A site that mixes exposed backbone, hydrophobic side chains and charges of both signs poses a chemical problem: a binder must cover the nonpolar surface while compensating the polar groups that it shields from water. The site considered here lay on a Mycobacterium tyrosine-type recombinase/integrase, and the binder was an antibody Fv. All structures and binding outcomes described were computed, and none was measured.

Target sequence: YPKQPPRPAGDDVWQAALAKADRRIELMIRLAGEAGLRRAEAAQAHTGDLMDGGLLLVHGKGGKRRIVPISDYLAALIRDTPHGYLFPNGTGGHLTAEHVGKLVSRALPGDAT

Starting heavy and light variable domains: VH: EVKLQESGGGLVQPGGSLKLSCATSGFTFSYYEMYWVRQTPEKRLEWVAYINPDGDNKYYPDTVKGRFTISRDNAKNTLYLQMSRLKSEDTAMYYCARGEDTFGMDYWGQGTTVTVSS VL: DIVLTQSPSSLSASLGDTITITCHASQNIWIFVSWYQQKPGNIPKLLIYKASNLHTGVPSRFSGSGSGTGFTLTISSLQPEDIATYYCQQNFEYPSTFGGGTKLEIK

Predicted starting complex, target first:
Amino acid sequence: YPKQPPRPAGDDVWQAALAKADRRIELMIRLAGEAGLRRAEAAQAHTGDLMDGGLLLVHGKGGKRRIVPISDYLAALIRDTPHGYLFPNGTGGHLTAEHVGKLVSRALPGDAT
Amino acid sequence: EVKLQESGGGLVQPGGSLKLSCATSGFTFSYYEMYWVRQTPEKRLEWVAYINPDGDNKYYPDTVKGRFTISRDNAKNTLYLQMSRLKSEDTAMYYCARGEDTFGMDYWGQGTTVTVSS
Amino acid sequence: DIVLTQSPSSLSASLGDTITITCHASQNIWIFVSWYQQKPGNIPKLLIYKASNLHTGVPSRFSGSGSGTGFTLTISSLQPEDIATYYCQQNFEYPSTFGGGTKLEIK
Repeated sequence: YPKQPPRPAGDDVWQAALAKADRRIELMIRLAGEAGLRRAEAAQAHTGDLMDGGLLLVHGKGGKRRIVPISDYLAALIRDTPHGYLFPNGTGGHLTAEHVGKLVSRALPGDAT
Repeated sequence: EVKLQESGGGLVQPGGSLKLSCATSGFTFSYYEMYWVRQTPEKRLEWVAYINPDGDNKYYPDTVKGRFTISRDNAKNTLYLQMSRLKSEDTAMYYCARGEDTFGMDYWGQGTTVTVSS
Repeated sequence: DIVLTQSPSSLSASLGDTITITCHASQNIWIFVSWYQQKPGNIPKLLIYKASNLHTGVPSRFSGSGSGTGFTLTISSLQPEDIATYYCQQNFEYPSTFGGGTKLEIK
């Protein structure tokens, strides 16, 4: 793996989870921790949301949207993802927010449910 | 070949109801966001409904919210628009269209005309 | 709601001309503009998405530019088949909204 960027200070839980994560779980954790996405926002993430200049379109509640900055590393992870939803459900949609929440919760040391 | 075909339009009195259908073929319907867009007699385009691939996220503009309901049947490759409490300003050509995220509406149907008149 | 204002509302030009159509958004929508062409008697067709990307099969004489609140559709070397009404649409947030259209006529 390429060298990962440093996490924000105070993120011991995130660093431990990243050390053990597969690529999909790493994406979920970085979207939540670095970009501040809620579970429902991460679940809807799409490769078409990536913009030039390290910006990501976030699909918020009620059809509201915002632009957030992301690291070059996270942008590269998204860019390397096959076209479509970052977390596909296999039938054309994406994983539920609940499913994403379970996966992230299980990847974090100490239950953060 | 991607195909979309609307049906169910017609003449209806104010306060009435109609259900539009959009039959699709030539693509995996369940992978796409779907839209209803109407074109008024003045040729103005108005978005009227959105539905995500799984059918659990739906959005409407305030002009139709509470009166129109978008739905989809992924097993039948069919999109629907239930319209109720129709007003004269709902008179338009109604198109279904497919989309993906912010990539625009890349395929449109032929449209079905709804006329709301006494 | 985000209002898109197209300018001009109509335009008359000669074959071979280069013309521009503008679309102004009432707030920052970054690059999330699509352009559509509707020829007389036909359905709308996607030309451009995300401000500047040509949809498949669109001739290269069409181009789009802009970001933020100001967007431009440019048609170079006007052809007879370019007679149409052109619409911009914002895809940044719901409700998605369209511009009022620009009717292009060729002398």

Residues were numbered sequentially along each chain, without an antibody numbering scheme. Each mutant was made from, and compared with, the best design at that point, called the baseline.

The first mutant carried heavy Ser30→Tyr in CDR-H1, where the serine hydrogen-bonded to the backbone of target Thr91. This mutant was predicted to bind the target far worse than the baseline and was set aside. No reliable pose emerged, so the contacts of the tyrosine were unknown. A large ring was probably difficult to accommodate so close to the main chain of the target loop.

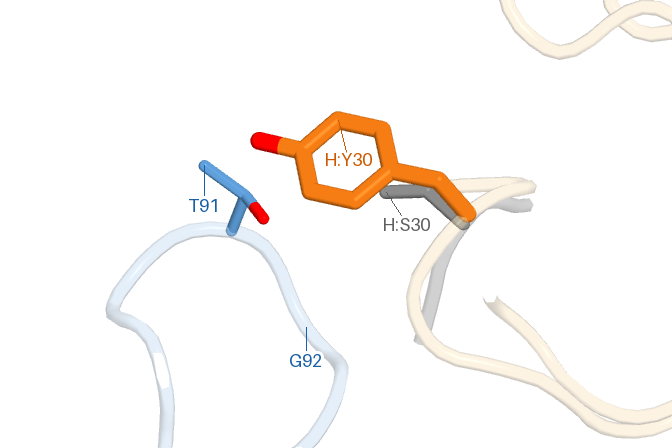
Heavy Ser30→Tyr beside target Thr91 and Gly92, with the old side chain in gray, the new one in orange and target residues in blue. The close-ups each come from a single predicted structure, whose polar contacts are dashed; the description keeps to bonds found in a majority of the models.

Light Trp30→Ile, in CDR-L1, replaced an indole that rested on target Met51 and Ile67. The edit sharply lowered predicted affinity, and the tryptophan stayed. The mutant could not be placed on the target with confidence. Although isoleucine is also hydrophobic, its short, branched side chain presumably lacked the reach and flat surface needed to cover this nonpolar patch.

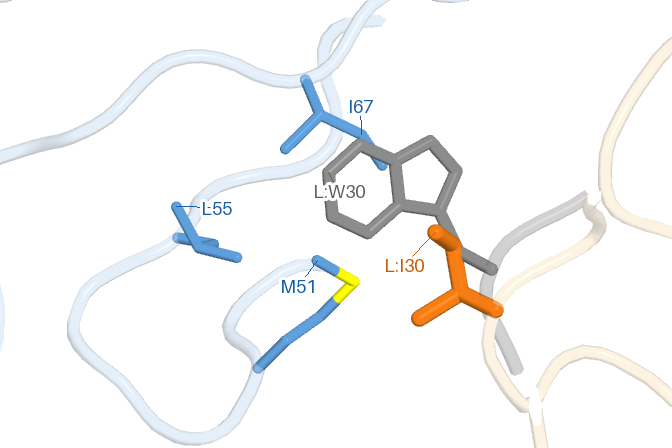
Light Trp30→Ile with target Met51, Leu55 and Ile67.

Heavy Asp101→Asn altered a CDR-H3 residue that lay against target His46, hydrogen-bonded to target His59 and sat near the like charge of target Asp49. Computationally, the mutant bound more favorably than the baseline and took its place. The asparagine packed against target His46 and Gly48 and hydrogen-bonded to Asp49 instead of His59. Elsewhere, light Glu93 came into contact with target Arg65, while light Asn91 lost its backbone hydrogen bond to that arginine. The likely benefit was that a neutral amide of similar size turned repulsion between carboxylates into a hydrogen bond.

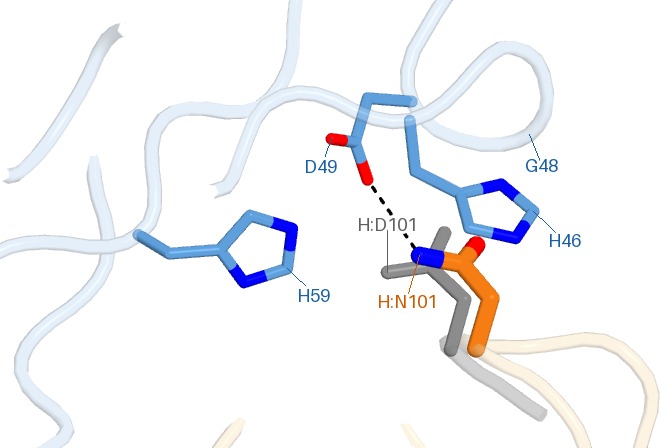
Heavy Asp101→Asn among target His46, Gly48, Asp49 and His59.

Heavy Ser30→Leu replaced a serine that, in the model of the new baseline, only grazed target Thr91 and Gly92. The edit was a predicted loss for binding and was not kept. Leucine packed against target Thr91, but neighboring heavy Tyr31 lost its own contact with that threonine. The added bulk therefore seemed to compete with existing packing.

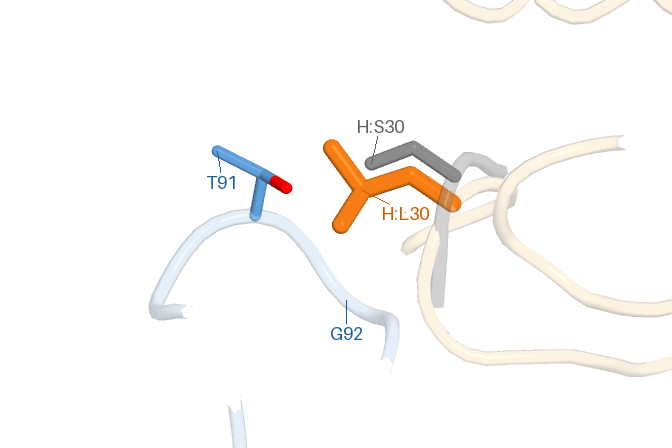
Heavy Ser30→Leu beside target Thr91 and Gly92.

Heavy Phe103→His changed a CDR-H3 ring that lay against target Gly48 and His83. When it was introduced, the modelled complex was weaker, so the phenylalanine was retained. Histidine made only marginal contact with either residue, and heavy Asn101 gained a hydrogen bond to target His46 while losing its packing against Gly48. The smaller, more polar imidazole probably filled this space less well than a phenyl ring.

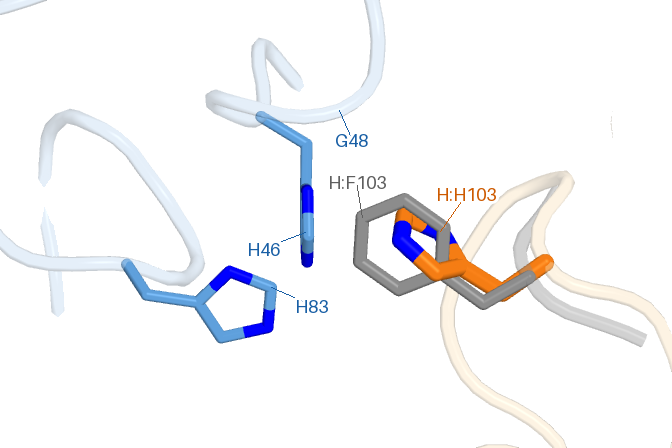
Heavy Phe103→His with target His46, Gly48 and His83.

Heavy Tyr59→Arg, in CDR-H2, replaced a side chain that covered target Gly62 and Gly63 and hydrogen-bonded to the backbone of the latter. With this edit, computed affinity fell steeply, and the baseline stood. The resulting pose was too uncertain for contacts to be assigned. Glycines leave their peptide planes accessible to a flat ring, and a flexible, charged arginine was plausibly a poor substitute on such a surface.

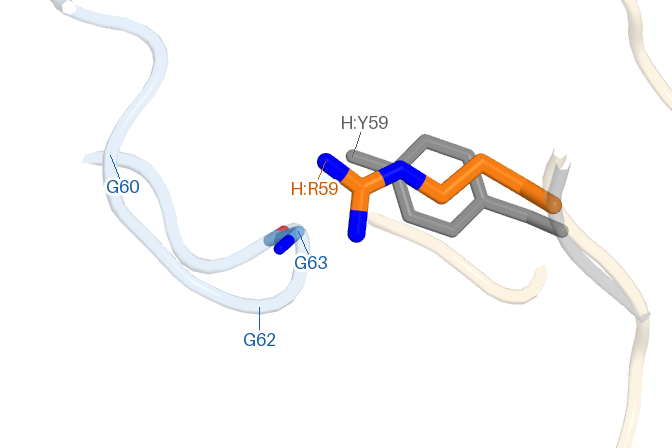
Heavy Tyr59→Arg near target Gly60, Gly62 and Gly63.

Heavy Tyr59→Phe removed only the hydroxyl from the same tyrosine, which sat over target Gly62 and Gly63 and bonded to the Gly63 backbone. This mutant was predicted to bind about as well as the baseline and was not adopted. Phenylalanine preserved the packing without the hydrogen bond, and light Asn91 regained its backbone bond to target Arg65. Taken with the arginine mutant, this suggested that the ring mattered more than its hydroxyl.

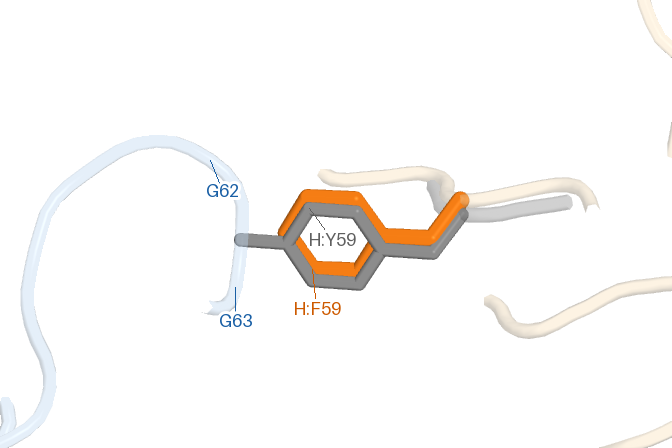
Heavy Tyr59→Phe beside target Gly62 and Gly63.

Light Phe92→Leu altered a CDR-L3 residue that packed against target Leu57, Arg65 and Ile67 and hydrogen-bonded through its own backbone to Arg65. The edit greatly lowered predicted affinity and was discarded. No dependable model of the complex was obtained. Hydrophobicity alone appeared insufficient here, perhaps because a broad ring was needed to span these side chains on the target strands.

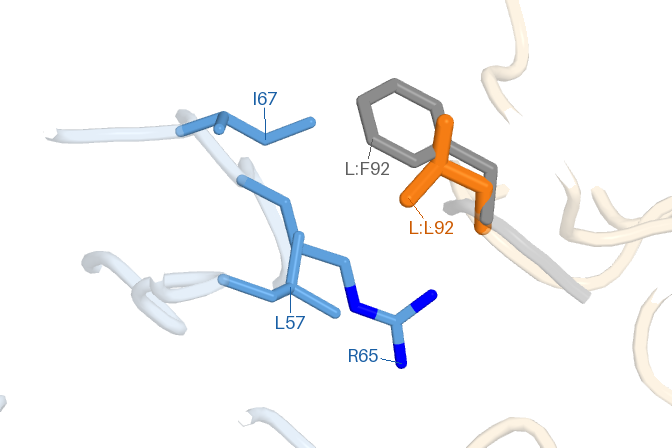
Light Phe92→Leu with target Leu57, Arg65 and Ile67.

Light Lys50→Met, in CDR-L2, replaced a lysine that hydrogen-bonded to the backbone of target Gly48. In the calculation, the mutant bound far less favorably than the baseline, and the lysine was kept. Its position on the target remained unresolved. Methionine offers a similarly unbranched chain but cannot donate a side-chain hydrogen bond, so the loss of the ammonium group, with its bond and its charge, was the likely cause.

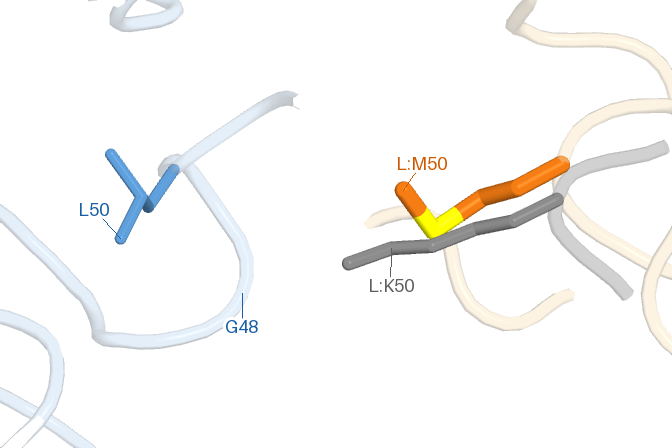
Light Lys50→Met near target Gly48 and Leu50.

Light Asn91→Glu changed a CDR-L3 residue that made only glancing contact with target Arg65 in the baseline. The edit was a predicted gain for binding and was carried forward alongside heavy Asn101. The backbone of light Glu91 hydrogen-bonded to target Arg65, while light Glu93 ceased to pack against it. Because that bond did not involve the new side chain, the contacts did not fully explain the gain. A shift in the loop or longer-range attraction to the basic target strand may have contributed.

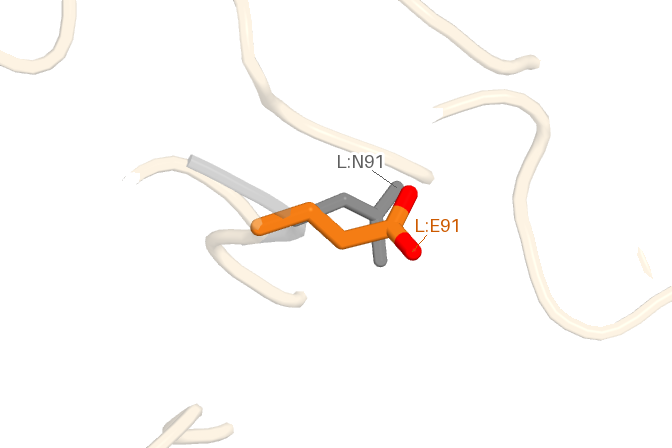
Light Asn91→Glu, with no target residue near enough to be drawn.

Light Tyr94→Gln, also in CDR-L3, replaced a residue resting against target Gly63. With the edit in place, the modelled complex was about as tight as before, and the baseline was unchanged. Glutamine formed a main-chain hydrogen bond with the backbone of target Gly63, while heavy Tyr59 lost its bond to that glycine. These changes may have offset one another, and an aromatic ring did not appear essential here.

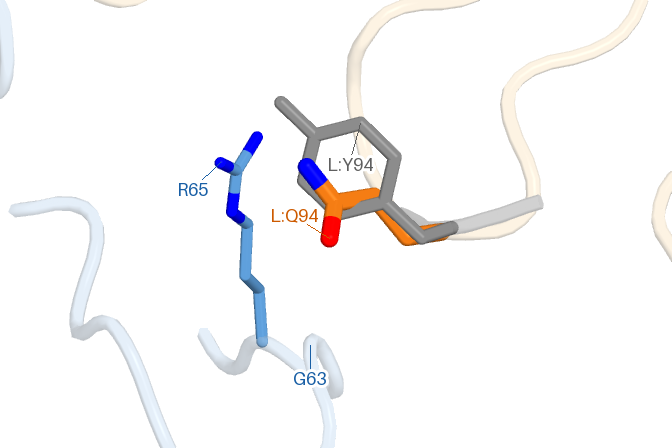
Light Tyr94→Gln with target Gly63 and Arg65.

Heavy Ser30→Ala removed the hydroxyl of a serine that, in this baseline, again hydrogen-bonded to the backbone of target Thr91. Predicted affinity held roughly steady, and the serine stayed. Alanine only brushed target Thr91 and Gly92. Since the hydrogen bond could be given up at little apparent cost, whereas leucine and tyrosine were both disfavored, small size seemed to be the main requirement.

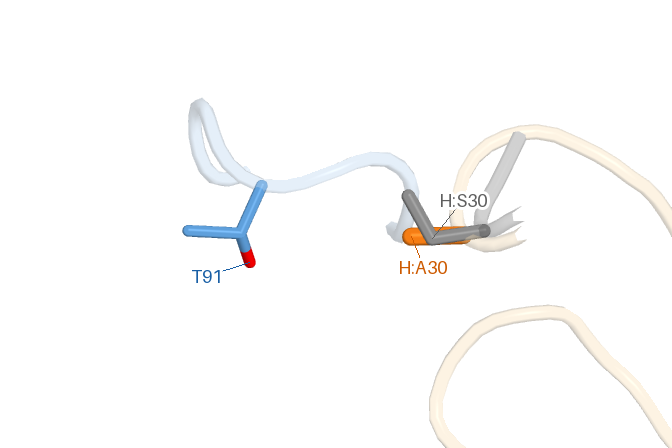
Heavy Ser30→Ala beside target Thr91.

Light Phe32→Met, in CDR-L1, replaced a ring in contact with target Met51 and Leu57. This mutant was predicted to bind the target worse and was not retained. Methionine reached the same residues, and heavy Pro53 gained packing against target Tyr85, so the contacts alone did not account for the decline. A flexible chain may have fitted less snugly, or cost more to immobilize, than a rigid ring.

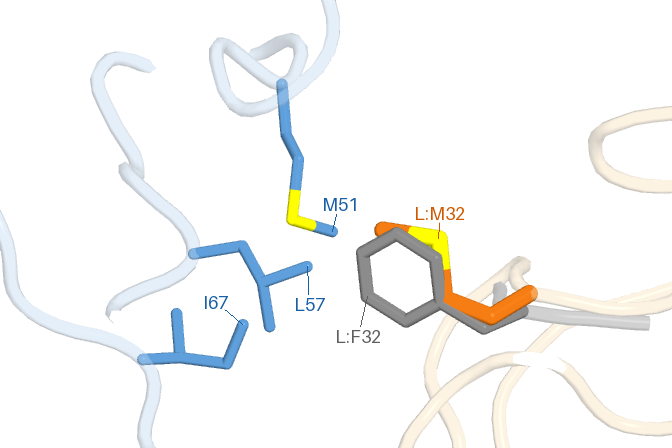
Light Phe32→Met among target Met51, Leu57 and Ile67.

Light Glu93→Asp shortened a CDR-L3 side chain that by then scarcely reached target Gly63. The edit raised predicted affinity and joined heavy Asn101 and light Glu91 in the baseline. Aspartate packed against target Lys64 and hydrogen-bonded to the backbone of target Arg65, and the backbone of light Tyr94 gained a bond to target Lys64. As the charge was unchanged, the gain probably came from geometry, with the shorter side chain placing its carboxylate where the strand could engage it.

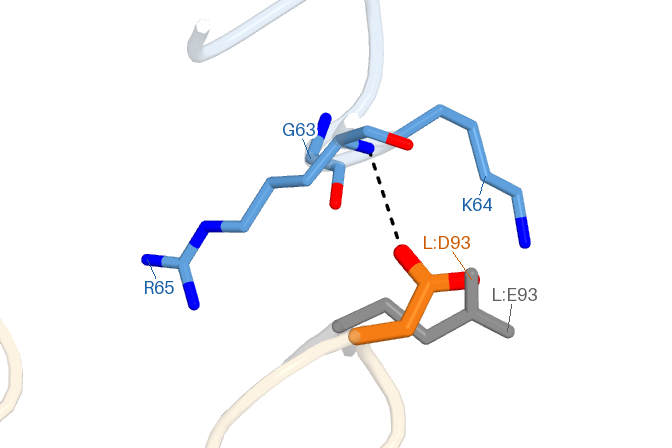
Light Glu93→Asp with target Gly63, Lys64 and Arg65.

Heavy Asp54→Glu lengthened a CDR-H2 side chain that hydrogen-bonded to target Asn89. Computationally, the mutant bound much less favorably than the baseline and was dropped. Glutamate gave up target Asn89 and bonded instead to the backbone of target His94. The extra methylene apparently carried the carboxylate away from its original partner, and the replacement bond did not seem to compensate.

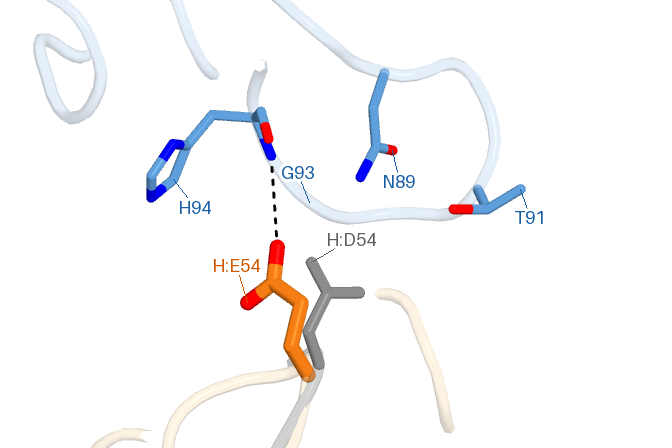
Heavy Asp54→Glu near target Asn89, Thr91, Gly93 and His94.

Light Phe92→Ile replaced the residue whose ring spanned target Leu57, Arg65 and Ile67 and whose backbone bonded to Arg65. The edit was a large predicted loss for binding, and the phenylalanine remained. Isoleucine kept the backbone bond but packed only against target Leu57. The hydrogen bonds from light Asp93 to target Arg65 and from light Tyr94 to target Lys64 also disappeared. Consistent with the leucine mutant, the ring probably both covered the patch and held the adjoining loop against the strand.

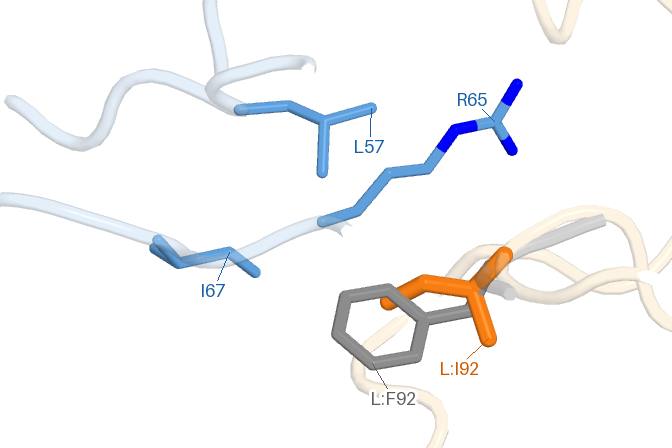
Light Phe92→Ile with target Leu57, Arg65 and Ile67.

The best design overall combined heavy Asp101→Asn, light Asn91→Glu and light Glu93→Asp. It was predicted to bind far better than the starting design, and its interface was modelled with confidence.

Final sequence: VH: EVKLQESGGGLVQPGGSLKLSCATSGFTFSYYEMYWVRQTPEKRLEWVAYINPDGDNKYYPDTVKGRFTISRDNAKNTLYLQMSRLKSEDTAMYYCARGENTFGMDYWGQGTTVTVSS VL: DIVLTQSPSSLSASLGDTITITCHASQNIWIFVSWYQQKPGNIPKLLIYKASNLHTGVPSRFSGSGSGTGFTLTISSLQPEDIATYYCQQEFDYPSTFGGGTKLEIK

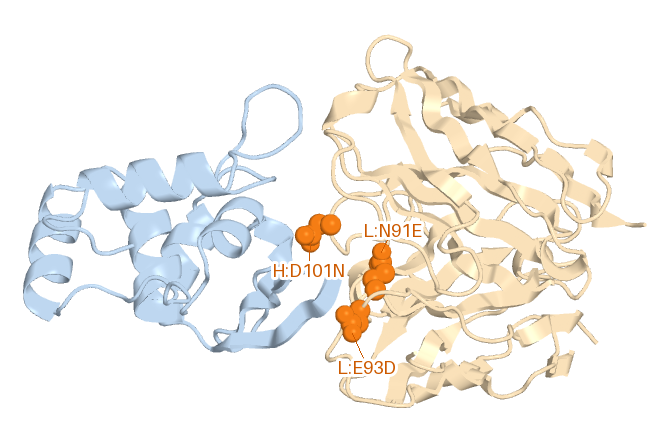
The whole final complex, with the target in pale blue, the binder in pale orange and the side chains that differ from the start as orange spheres.

Taken together, the predictions favored an interface carried by aromatic rings: light Trp30, Phe32 and Phe92 over target Met51, Leu57 and Ile67, heavy Phe103 against target Gly48 and His83, and tyrosine or phenylalanine at heavy position 59 over target Gly62 and Gly63. Around these, they favored polar groups of matching length and charge. These were a neutral amide at heavy 101 facing target Asp49, lysine at light 50 for the backbone of target Gly48, and short aspartates at heavy 54 for target Asn89 and at light 93 for target Lys64 and Arg65. Glutamate was preferred to asparagine at light 91 for less certain reasons, while light 94 accepted either tyrosine or glutamine.

The predictions argued against bulky residues at heavy 30, where serine or alanine sufficed, and against replacing the principal rings with aliphatic, charged or smaller polar side chains. They also disfavored placing a carboxylate beside target Asp49, removing the amine of light Lys50, and treating aspartate and glutamate as interchangeable.